A histidine on one of the target's helices sits within a strikingly charged site, with arginines and a lysine on one hand and acidic side chains on the other. The target is an iron-only hydrogenase system regulator from Bacteroidota, possibly a single domain of it, and the binder is an antibody Fv. Every structure and binding outcome here is computed, and none comes from measurement.

Target sequence: MDQLVILGLMVKEKEKHAARLQRIFTKYGCSIKTRLGLNELDIPEAGEAGLIILELMGDIEECGRLENELHSIDGITVRKMTF

Starting design: VH: QVQLTESGPGLVAPSQSLSITCTVSGFSLDDSGIHWVRQPPGKGLEWLVVISSGDLKEYNSALKSRLSISKDNSKSQVFLKMNSLQTDDTAMYYCARLNDRAYWGQGTTLTVSS VL: DIELTQSPATLSVTPGDSVSLSCRASQSVDDDLHWYQQKSHESPRLLIKYASESVSGIPSRFSGSGSGTDFTLSINSVETEDFGMYFCQQSDGMRYTFGGGTKLEIK

This is the structural model for those sequences.
Amino acid sequence: MDQLVILGLMVKEKEKHAARLQRIFTKYGCSIKTRLGLNELDIPEAGEAGLIILELMGDIEECGRLENELHSIDGITVRKMTF
Amino acid sequence: QVQLTESGPGLVAPSQSLSITCTVSGFSLDDSGIHWVRQPPGKGLEWLVVISSGDLKEYNSALKSRLSISKDNSKSQVFLKMNSLQTDDTAMYYCARLNDRAYWGQGTTLTVSS
Amino acid sequence: DIELTQSPATLSVTPGDSVSLSCRASQSVDDDLHWYQQKSHESPRLLIKYASESVSGIPSRFSGSGSGTDFTLSINSVETEDFGMYFCQQSDGMRYTFGGGTKLEIK
């Protein structure tokens, strides 16, 4: 991967999604260089929301599969930054 | 309001190519992949292809050599092409967002006939 | 590609009966299995997501269970509006598949 890629995940109802997210992160573990969890999103509409930041690495097609799986989960908003 | 609308030729002769357009509204193609699924008359659903929000493409293995998919995010459109049509490609063709955020178009009928 | 085998192919019941529809995957799909209903001349409608999660607007008589390779859709006290086709769909990775379907019909 020739670019720095950062995914931002806003996760509503964190406890509801925890097991599925952990399974996805494990499945794509070779594509995740860094994972940062930020638990305090004080957004009234989001309930108990959290922010997860992923620094991606490795094969670009595998990173795309990770992004696609995350986009398919209701209650998770995915945004990407590419440097 | 989420909406997906398929637009295609209706009737095509054997050996020709199919081109179908999916126009989406109510969400961004940057936020979701779009799938194509077909259903022959009186039969089940057959998944064909996906293009992800990041332009990753995956295909039904049996049909991969005849399928292509592309999109134009600025027009909110996804394009399906299928080559070398035969009569058994006659089906309803749907574009859809699947899984947790599932939403289906109304479908467009393709008839492949002489 | 992962094969999904649905059984039975047809299920004939009287309104008020409770039924179970089976979907078996050729390899584990964890909980990445979804159920759809399709009535005549309509697009499919999502009933159950991720094997057992409820979907907004779907009657509570529909429930799902299973993980890995064996999955069940249950309909408690079938109503006349429930007759039609039912499909399972797996979303493990990007290359998806549908089951062959189960037709639920009035006896």
């Amino acid at each position: 991967m020739d670019q720095l890629v950062i995914l931002g995940l806003m996760v509503k109802e964190k406890e509801k999604h925890a097991a599925r997210l952990q399974r996805i992160f494990t499945k794509y573990g070779c594509s995740i260089k860094t994972r940062l969890g930020l638990n305090e999103l004080d957004i009234p509409e989001a309930g108990e929301a959290g922010l997860i930041i992923l620094e991606l690495m490795g094969d670009i097609e595998e990173c795309g599969r990770l992004e696609n799986e995350l986009h398919s989960i209701d209650g998770i908003t995915v945004r990407k930054m590419t440097f | 309001q989420v909406q997906l609308t398929e637009s295609g030729p209706g009737l095509v002769a054997p050996s020709q190519s199919l081109s179908i357009t999916c126009t989406v509204s109510g969400f961004s193609l940057d936020d979701s992949g779009i799938h194509w699924v077909r259903q022959p008359p009186g039969k089940g659903l057959e998944w064909l292809v996906v293009i992800s929000s990041g332009d990753l493409k995956e295909y039904n293995s049996a049909l991969k050599s005849r399928l292509s998919i592309s999109k134009d995010n600025s027009k909110s459109q996804v394009f399906l092409k299928m080559n070398s049509l035969q009569t058994d490609d006659t089906a309803m063709y749907y574009c859809a967002r699947l899984n947790d955020r599932a939403y289906w178009g109304q479908g467009t009928t393709l008839t492949v006939s002489s | 590609d992962i094969e999904l085998t649905q059984s039975p192919a047809t299920l004939s019941v009287t309104p008020g009966d409770s039924v179970s529809l089976s979907c078996r995957a050729s390899q584990s799909v964890d909980d990445d299995l979804h159920w759809y209903q399709q009535k005549s001349h309509e697009s499919p409608r999502l009933l159950i997501k991720y094997a057992s999660e409820s979907v907004s607007g779907i009657p509570s008589r529909f429930s799902g269970s299973g993980s890995g390779t064996d999955f069940t859709l249950s309909i408690n006290s079938v109503e006349t509006e429930d007759f039609g086709m039912y499909f399972c769909q797996q979303s493990d990775g990007m290359r998806y598949t549908f089951g062959g379907g189960t037709k639920l019909e009035i006896k």

Residues are numbered sequentially along each chain, not by an antibody scheme. In the starting model, the heavy chain meets that histidine, target His71, along with nearby Arg65, Asn68, Asp74 and Arg79. The light chain sets acidic side chains against target Arg20, Arg23 and Lys27. This is the first working design, against which mutants are compared until one replaces it.

The first mutant combines heavy-chain Asp31→Phe and Leu56→Phe with light-chain Asp31→Glu, and is predicted to bind far worse. It yields no reliable pose, so only the old contacts offer clues. Heavy-chain Asp31 in CDR-H1 forms a salt bridge with target Arg79, which phenylalanine cannot make. Leu56 in CDR-H2 rests against target Glu61, Gly64 and Arg65, where a ring may fit poorly. Light-chain Asp31 in CDR-L1 pairs with target Arg20 and Arg23, and glutamate keeps the charge but changes its reach.

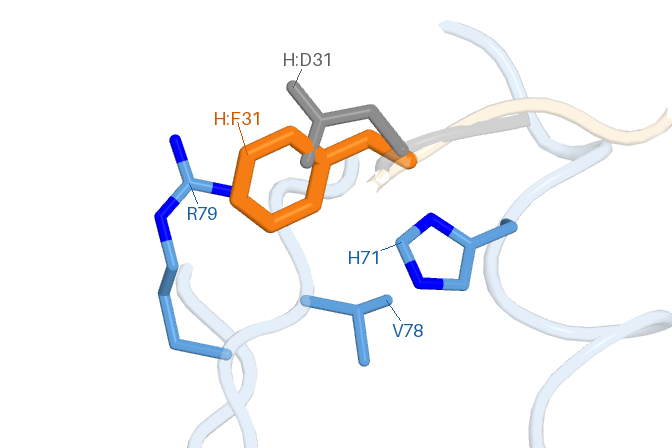
Heavy-chain Asp31→Phe overlaid on the earlier pose near target His71 and Arg79, with the old side chain gray, the new one orange and target residues blue. The close-ups each come from a single predicted structure, whose polar contacts are dashed; the text follows the consensus of the predictions, so the two can differ.

With heavy-chain Leu56→Lys and Asp100→Gly and light-chain Asp31→Gln, predicted affinity decreases sharply, and the binder again cannot be placed with confidence. Lysine would bring a positive charge near target Arg65. Glycine removes the CDR-H3 side chain that lies against target Ile73 and Asp74, and glutamine leaves target Arg20 and Arg23 short of a negative partner. Any of these could contribute.

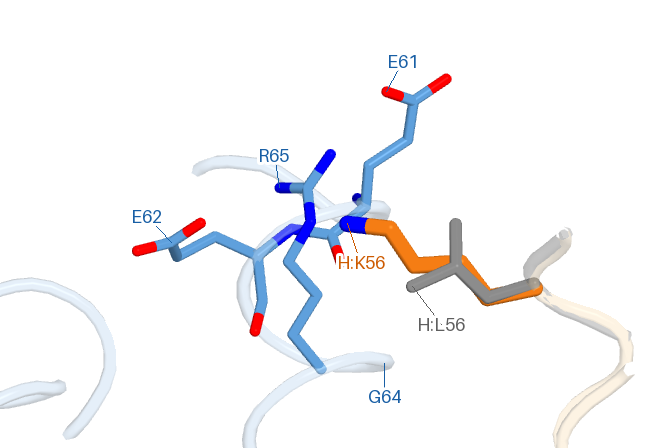
Heavy-chain Leu56→Lys overlaid on the earlier pose, beside target Glu61, Gly64 and Arg65.

Heavy-chain Gly54→Tyr, made alone, is predicted to bind worse. The CDR-H2 glycine only grazes target Glu67, and the tyrosine mutant has no dependable pose. The loop may need glycine's small size or its backbone freedom.

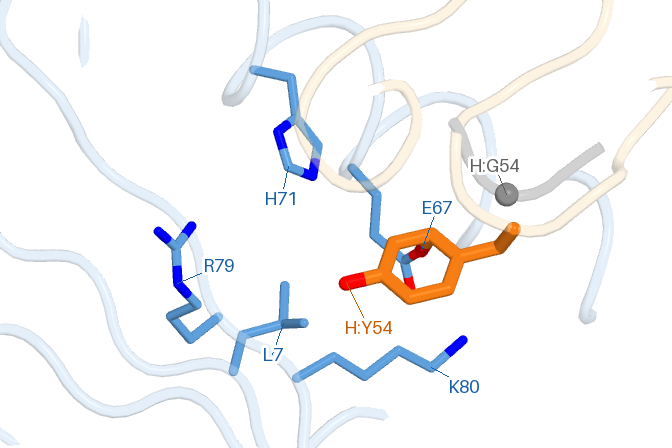
Heavy-chain Gly54→Tyr with target Glu67, His71, Arg79 and Lys80.

Heavy-chain Ser53→Ile and Gly54→Ala, together with light-chain Tyr50→Lys, bring a large decrease in predicted affinity and leave the pose uncertain. Isoleucine cannot keep the hydrogen bond from Ser53 to target His71, and alanine restricts the neighboring backbone. In CDR-L2, a ring that lies against target Arg20 gives way to a positive charge that would plausibly repel it.

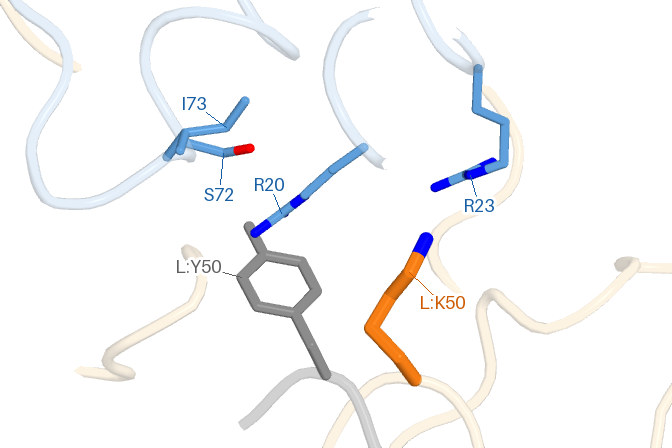
Light-chain Tyr50→Lys near target Arg20, Arg23, Ser72 and Ile73.

After heavy-chain Asp30→Thr, Ser53→Val and Glu58→Phe, predicted affinity is essentially unchanged, and the working design stays. Position 30 still just brushes target His71. Val53 keeps the packing on that histidine without the hydrogen bond, suggesting the bond is dispensable. Phe58 trades a salt bridge with target Arg65 for packing on Glu61 and Arg65. Elsewhere, heavy-chain Arg101 gains a backbone hydrogen bond to target Ser72, while light-chain Asp30 loses its bridge to target Arg23. Gains and losses may simply cancel.

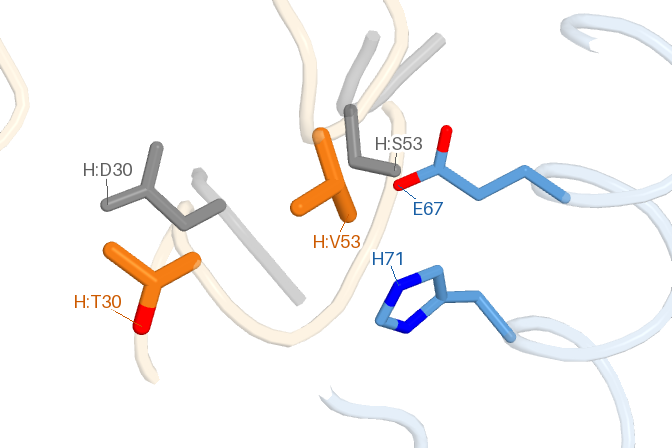
Heavy-chain Ser53→Val and Asp30→Thr beside target Glu67 and His71.

A mutant carrying heavy-chain Asp30→Ile, Ser53→Pro and Arg101→Lys is predicted to bind better. Ile30 only skims target His71 and Arg79. Pro53 lies against His71 without serine's hydrogen bond, and its ring may steady CDR-H2. In CDR-H3, Arg101 touched target Asp74 and hydrogen-bonded to the backbone of Ile76; lysine instead bonds to the backbone of His71 and settles against Ser72, Ile73 and Asp74. The gain comes even though light-chain Asp30 and Asp32 lose their bridges to target Arg23. No single mutation can be credited, and all three enter the working design.

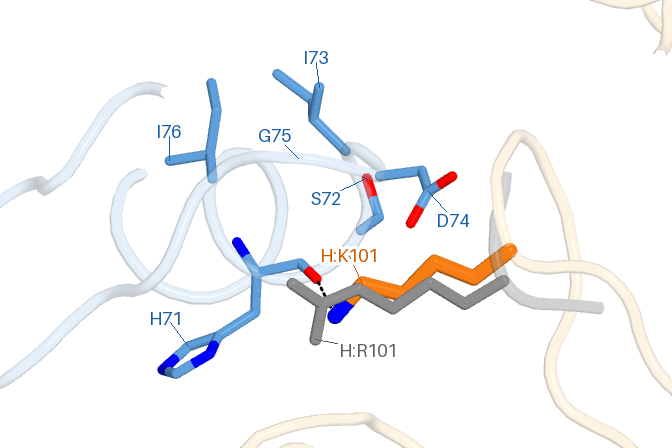
Heavy-chain Arg101→Lys along target His71, Ser72, Ile73, Asp74 and Ile76.

Predicted affinity decreases when heavy-chain Pro53→Ser and Lys101→Arg are joined by light-chain Tyr50→Thr. Serine now makes only glancing contact with target Glu67 and His71. Arginine gives up the bond to the His71 backbone for bonds to the backbone of target Ile73 and Ile76 and a salt bridge with Asp74. Thr50 keeps contact with target Arg20 and adds a hydrogen bond, but that arginine swaps its bridges with light-chain Asp31 and Glu53 for one with heavy-chain Asp100. The looser fit at His71 or this rearrangement may outweigh the new bonds.

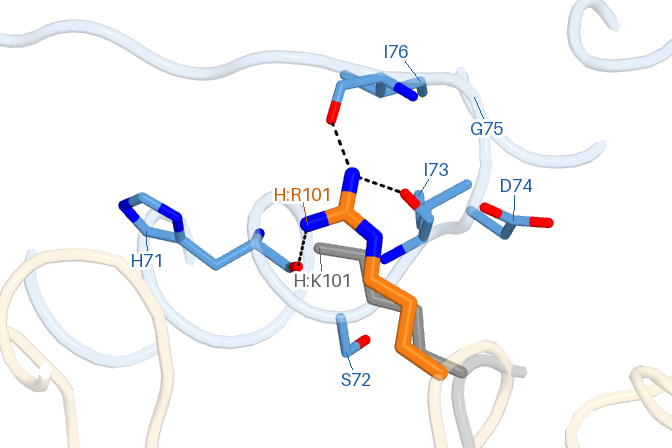
Heavy-chain Lys101→Arg with target His71, Ile73, Asp74 and Ile76.

The combination of heavy-chain Ile30→Ser and Asp100→Arg with light-chain Asp31→Pro is predicted to bind much worse, and no trustworthy pose emerges. Ile30 has little contact to lose. Arginine, however, replaces the aspartate that hydrogen-bonds to the backbone of target Asp74, and adds positive charge not far from target Arg20. Proline removes the light-chain bridges to Arg20 and Arg23 and may distort CDR-L1.

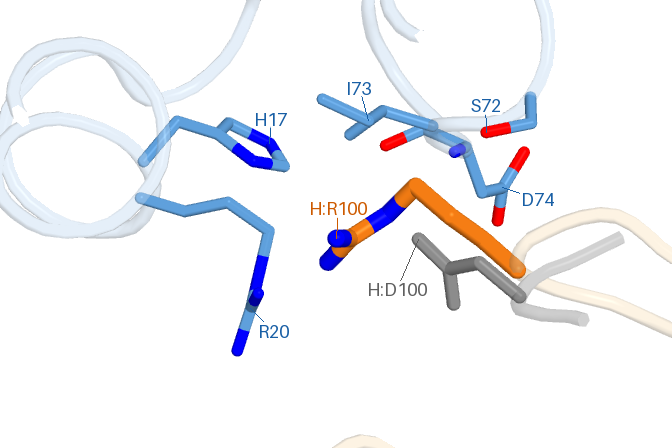
Heavy-chain Asp100→Arg overlaid on the earlier pose, near target Arg20, Ile73 and Asp74.

For heavy-chain Gly54→Phe on its own, predicted affinity decreases. Glycine has no consistent contact here, whereas the ring lies against target Glu67, His71, Val78, Arg79 and Lys80. This extra packing does not explain the result. Since tyrosine also fares poorly, a cost to the loop's shape is a reasonable guess.

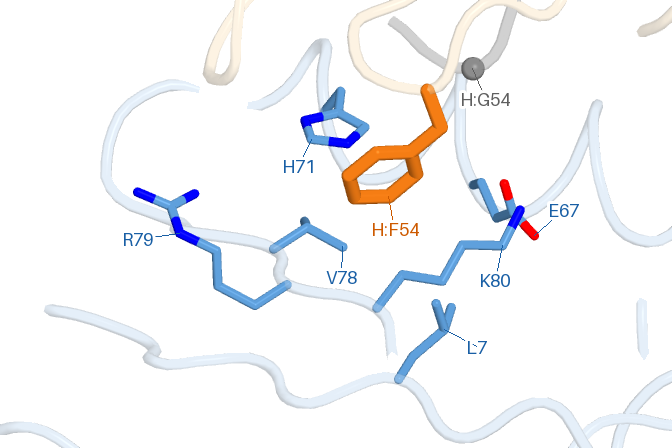
Heavy-chain Gly54→Phe among target Glu67, His71, Val78, Arg79 and Lys80.

Heavy-chain Pro53→Leu and Asp100→Gly plus light-chain Asp31→Gly give a mutant that is predicted to bind worse, in a shifted pose. Leu53 keeps contact with target His71 and adds packing and a backbone hydrogen bond at Asn68. Gly100 bonds to the backbone of target Ser72 but lets go of Ile73 and Asp74, and light-chain Gly31 no longer holds target Arg20 or Arg23. Heavy-chain Asp31 also loses its bridge to target Arg79, and Lys101 its bond to His71. New contacts around Asn68 and Ser72 apparently cannot compensate.

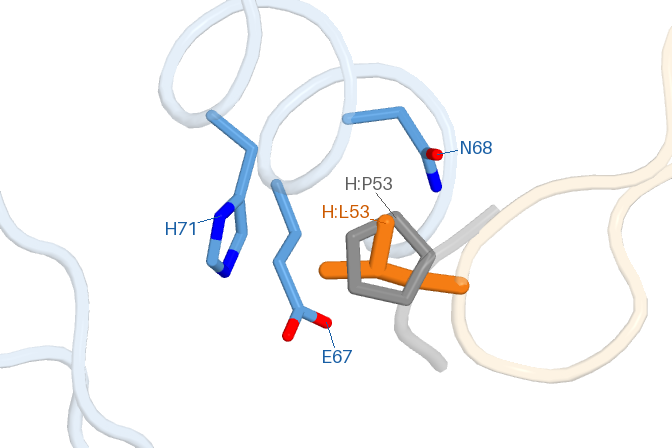
Heavy-chain Pro53→Leu beside target Glu67, Asn68 and His71.

Heavy-chain Asp31→Leu and Asp100→Leu, with light-chain Asp31→Glu, are predicted to make the design bind far worse. There is no reliable pose to inspect. The leucines can reproduce neither the salt bridge with target Arg79 nor a side-chain hydrogen bond to the Asp74 backbone. Those losses could mask any effect of the milder light-chain change facing target Arg20 and Arg23.

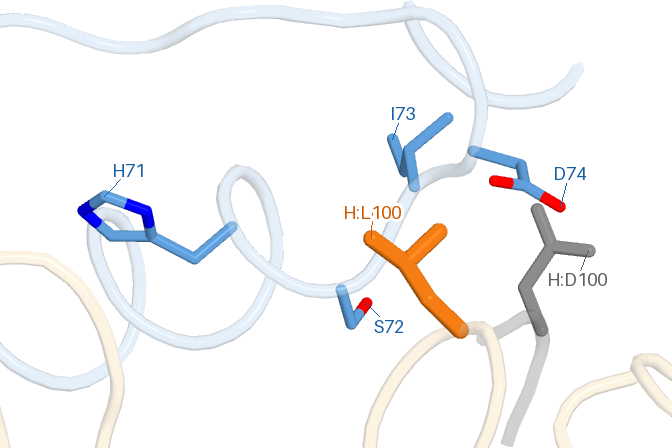
Heavy-chain Asp100→Leu near target Ser72, Ile73 and Asp74.

With the single mutation light-chain Asp32→Arg, predicted affinity increases. This CDR-L1 aspartate bridges to target Arg20 but sits close to the like charge of Glu69. Arginine forms a salt bridge with Glu69 and packs against it and target Lys27, though it now lies near the positive charges of Arg20 and Lys27. Light-chain Tyr50 also gains a hydrogen bond to Glu69 and contact with target Ile73, while light-chain Asp31 packs against Arg23. Pairing with Glu69 seems worth the new repulsion, perhaps because neighboring light-chain acids already serve the basic residues. Arg32 joins the working design.

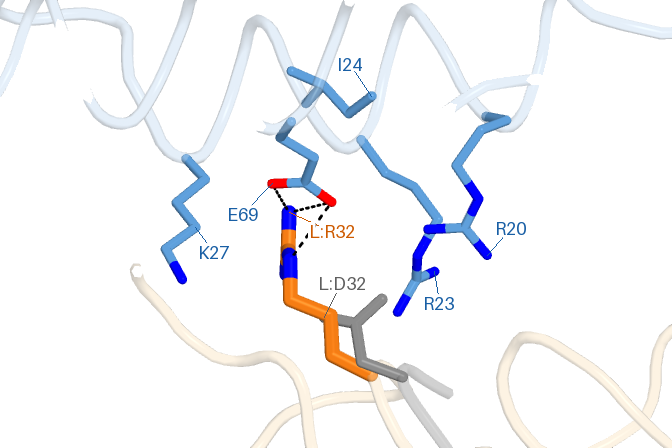
Light-chain Asp32→Arg among target Arg20, Arg23, Lys27 and Glu69.

Adding heavy-chain Gly33→Ser and Asn99→Gly and light-chain Gly93→Ser produces a mutant predicted to bind better. Ser33 in CDR-H1 hydrogen-bonds to target Asn68, where glycine had no steady contact. Position 99 barely reaches target Ser72 either way, and light-chain position 93 in CDR-L3 loses faint contacts with target Lys27, Tyr28 and Arg65. Heavy-chain Leu56 and Glu58 re-engage target Arg65, and Asp100 gains a backbone bond to Ser72, while Lys101 withdraws from His71, Ser72 and Ile73. The serine's bond and a more flexible CDR-H3 are both possible causes, and all three mutations are carried forward.

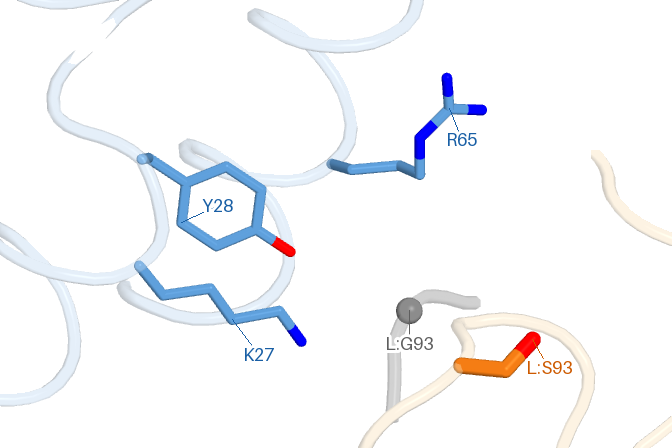
Light-chain Gly93→Ser near target Lys27, Tyr28 and Arg65.

Predicted affinity decreases steeply with heavy-chain Asp31→Met, Ser33→Phe and Lys101→Trp, and the model finds no convincing pose. These positions supply, respectively, a salt bridge with target Arg79, a hydrogen bond to Asn68 and a salt bridge with Asp74. Larger hydrophobic side chains are poorly suited to those polar partners and may also crowd the interface.

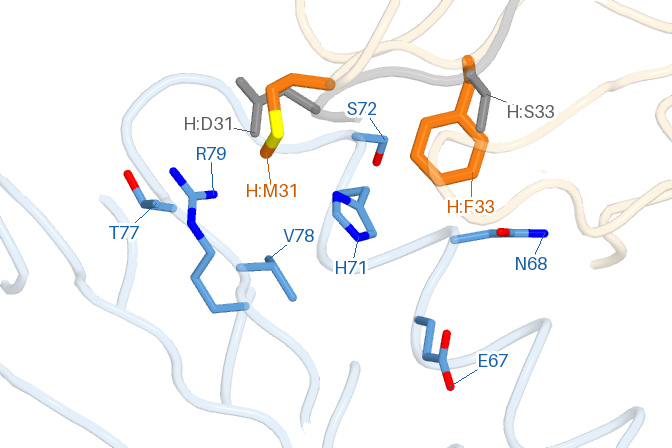
Heavy-chain Asp31→Met and Ser33→Phe near target Asn68, His71 and Arg79.

Heavy-chain Glu58→Trp and Gly99→Ser, alongside light-chain Asp31→Asn, yield a mutant predicted to bind far worse. Trp58 lies on target Gly64 and Arg65 in place of the salt bridge, and heavy-chain Leu56 and Ser52 lose their packing on Arg65 and Asn68, respectively. Ser99 sits closer against target Ser72. Light-chain Asn31 still touches target Arg23 but cannot form salt bridges with it or Arg20, which picks up heavy-chain Asp100 and light-chain Tyr50. An earlier mutant with phenylalanine at 58 held level, so the lost light-chain charge or tryptophan's greater bulk seems a likelier cause than the missing Arg65 bridge alone.

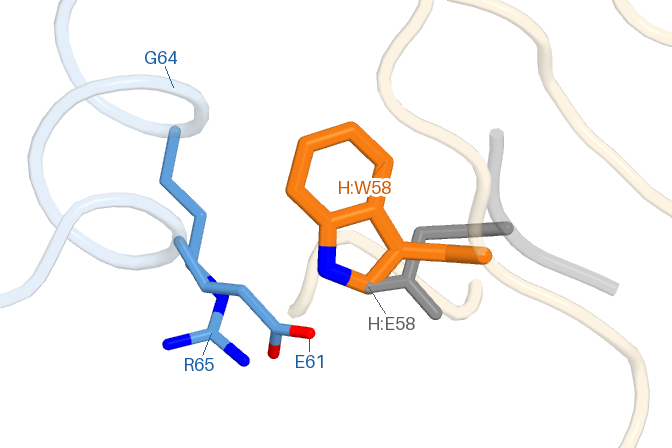
Heavy-chain Glu58→Trp beside target Glu61, Gly64 and Arg65.

The best design overall carries heavy-chain Asp30→Ile, Gly33→Ser, Ser53→Pro, Asn99→Gly and Arg101→Lys, with light-chain Asp32→Arg and Gly93→Ser. It is predicted to bind far better than the start, and its interface is modelled with confidence.

Final design: VH: QVQLTESGPGLVAPSQSLSITCTVSGFSLIDSSIHWVRQPPGKGLEWLVVISPGDLKEYNSALKSRLSISKDNSKSQVFLKMNSLQTDDTAMYYCARLGDKAYWGQGTTLTVSS VL: DIELTQSPATLSVTPGDSVSLSCRASQSVDDRLHWYQQKSHESPRLLIKYASESVSGIPSRFSGSGSGTDFTLSINSVETEDFGMYFCQQSDSMRYTFGGGTKLEIK

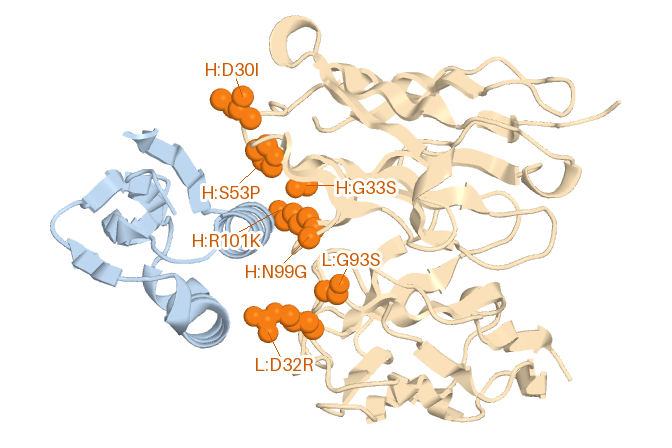
The whole final complex, with the target pale blue, the binder pale orange and the side chains that differ from the start as orange spheres.

For this target, the predictions favor charges matched residue by residue. Target Arg20, Arg23 and Lys27 take acidic partners at light-chain 30, 31, 53 and 92, with Tyr50 lying against Arg20. Within that acidic patch, light-chain 32 does better as arginine, paired with target Glu69, and this is the only gain traced to a single mutation. On the heavy chain, the favored arrangement has Asp31 facing target Arg79, a compact side chain such as Pro53 against His71, and a small polar Ser33 at Asn68. Leu56 and Glu58 cover target Arg65, while Asp100 and Lys101 hold the loop at Asp74.

The predictions argue against aromatic side chains in place of heavy-chain Gly54, even when they add contact. They also caution against replacing heavy-chain Asp31, heavy-chain Asp100 or light-chain Asp31, and against exchanging several polar contacts for hydrophobic bulk. Every mutant that alters one of those aspartates is predicted to bind worse, though each carries other mutations, so their individual importance remains an inference.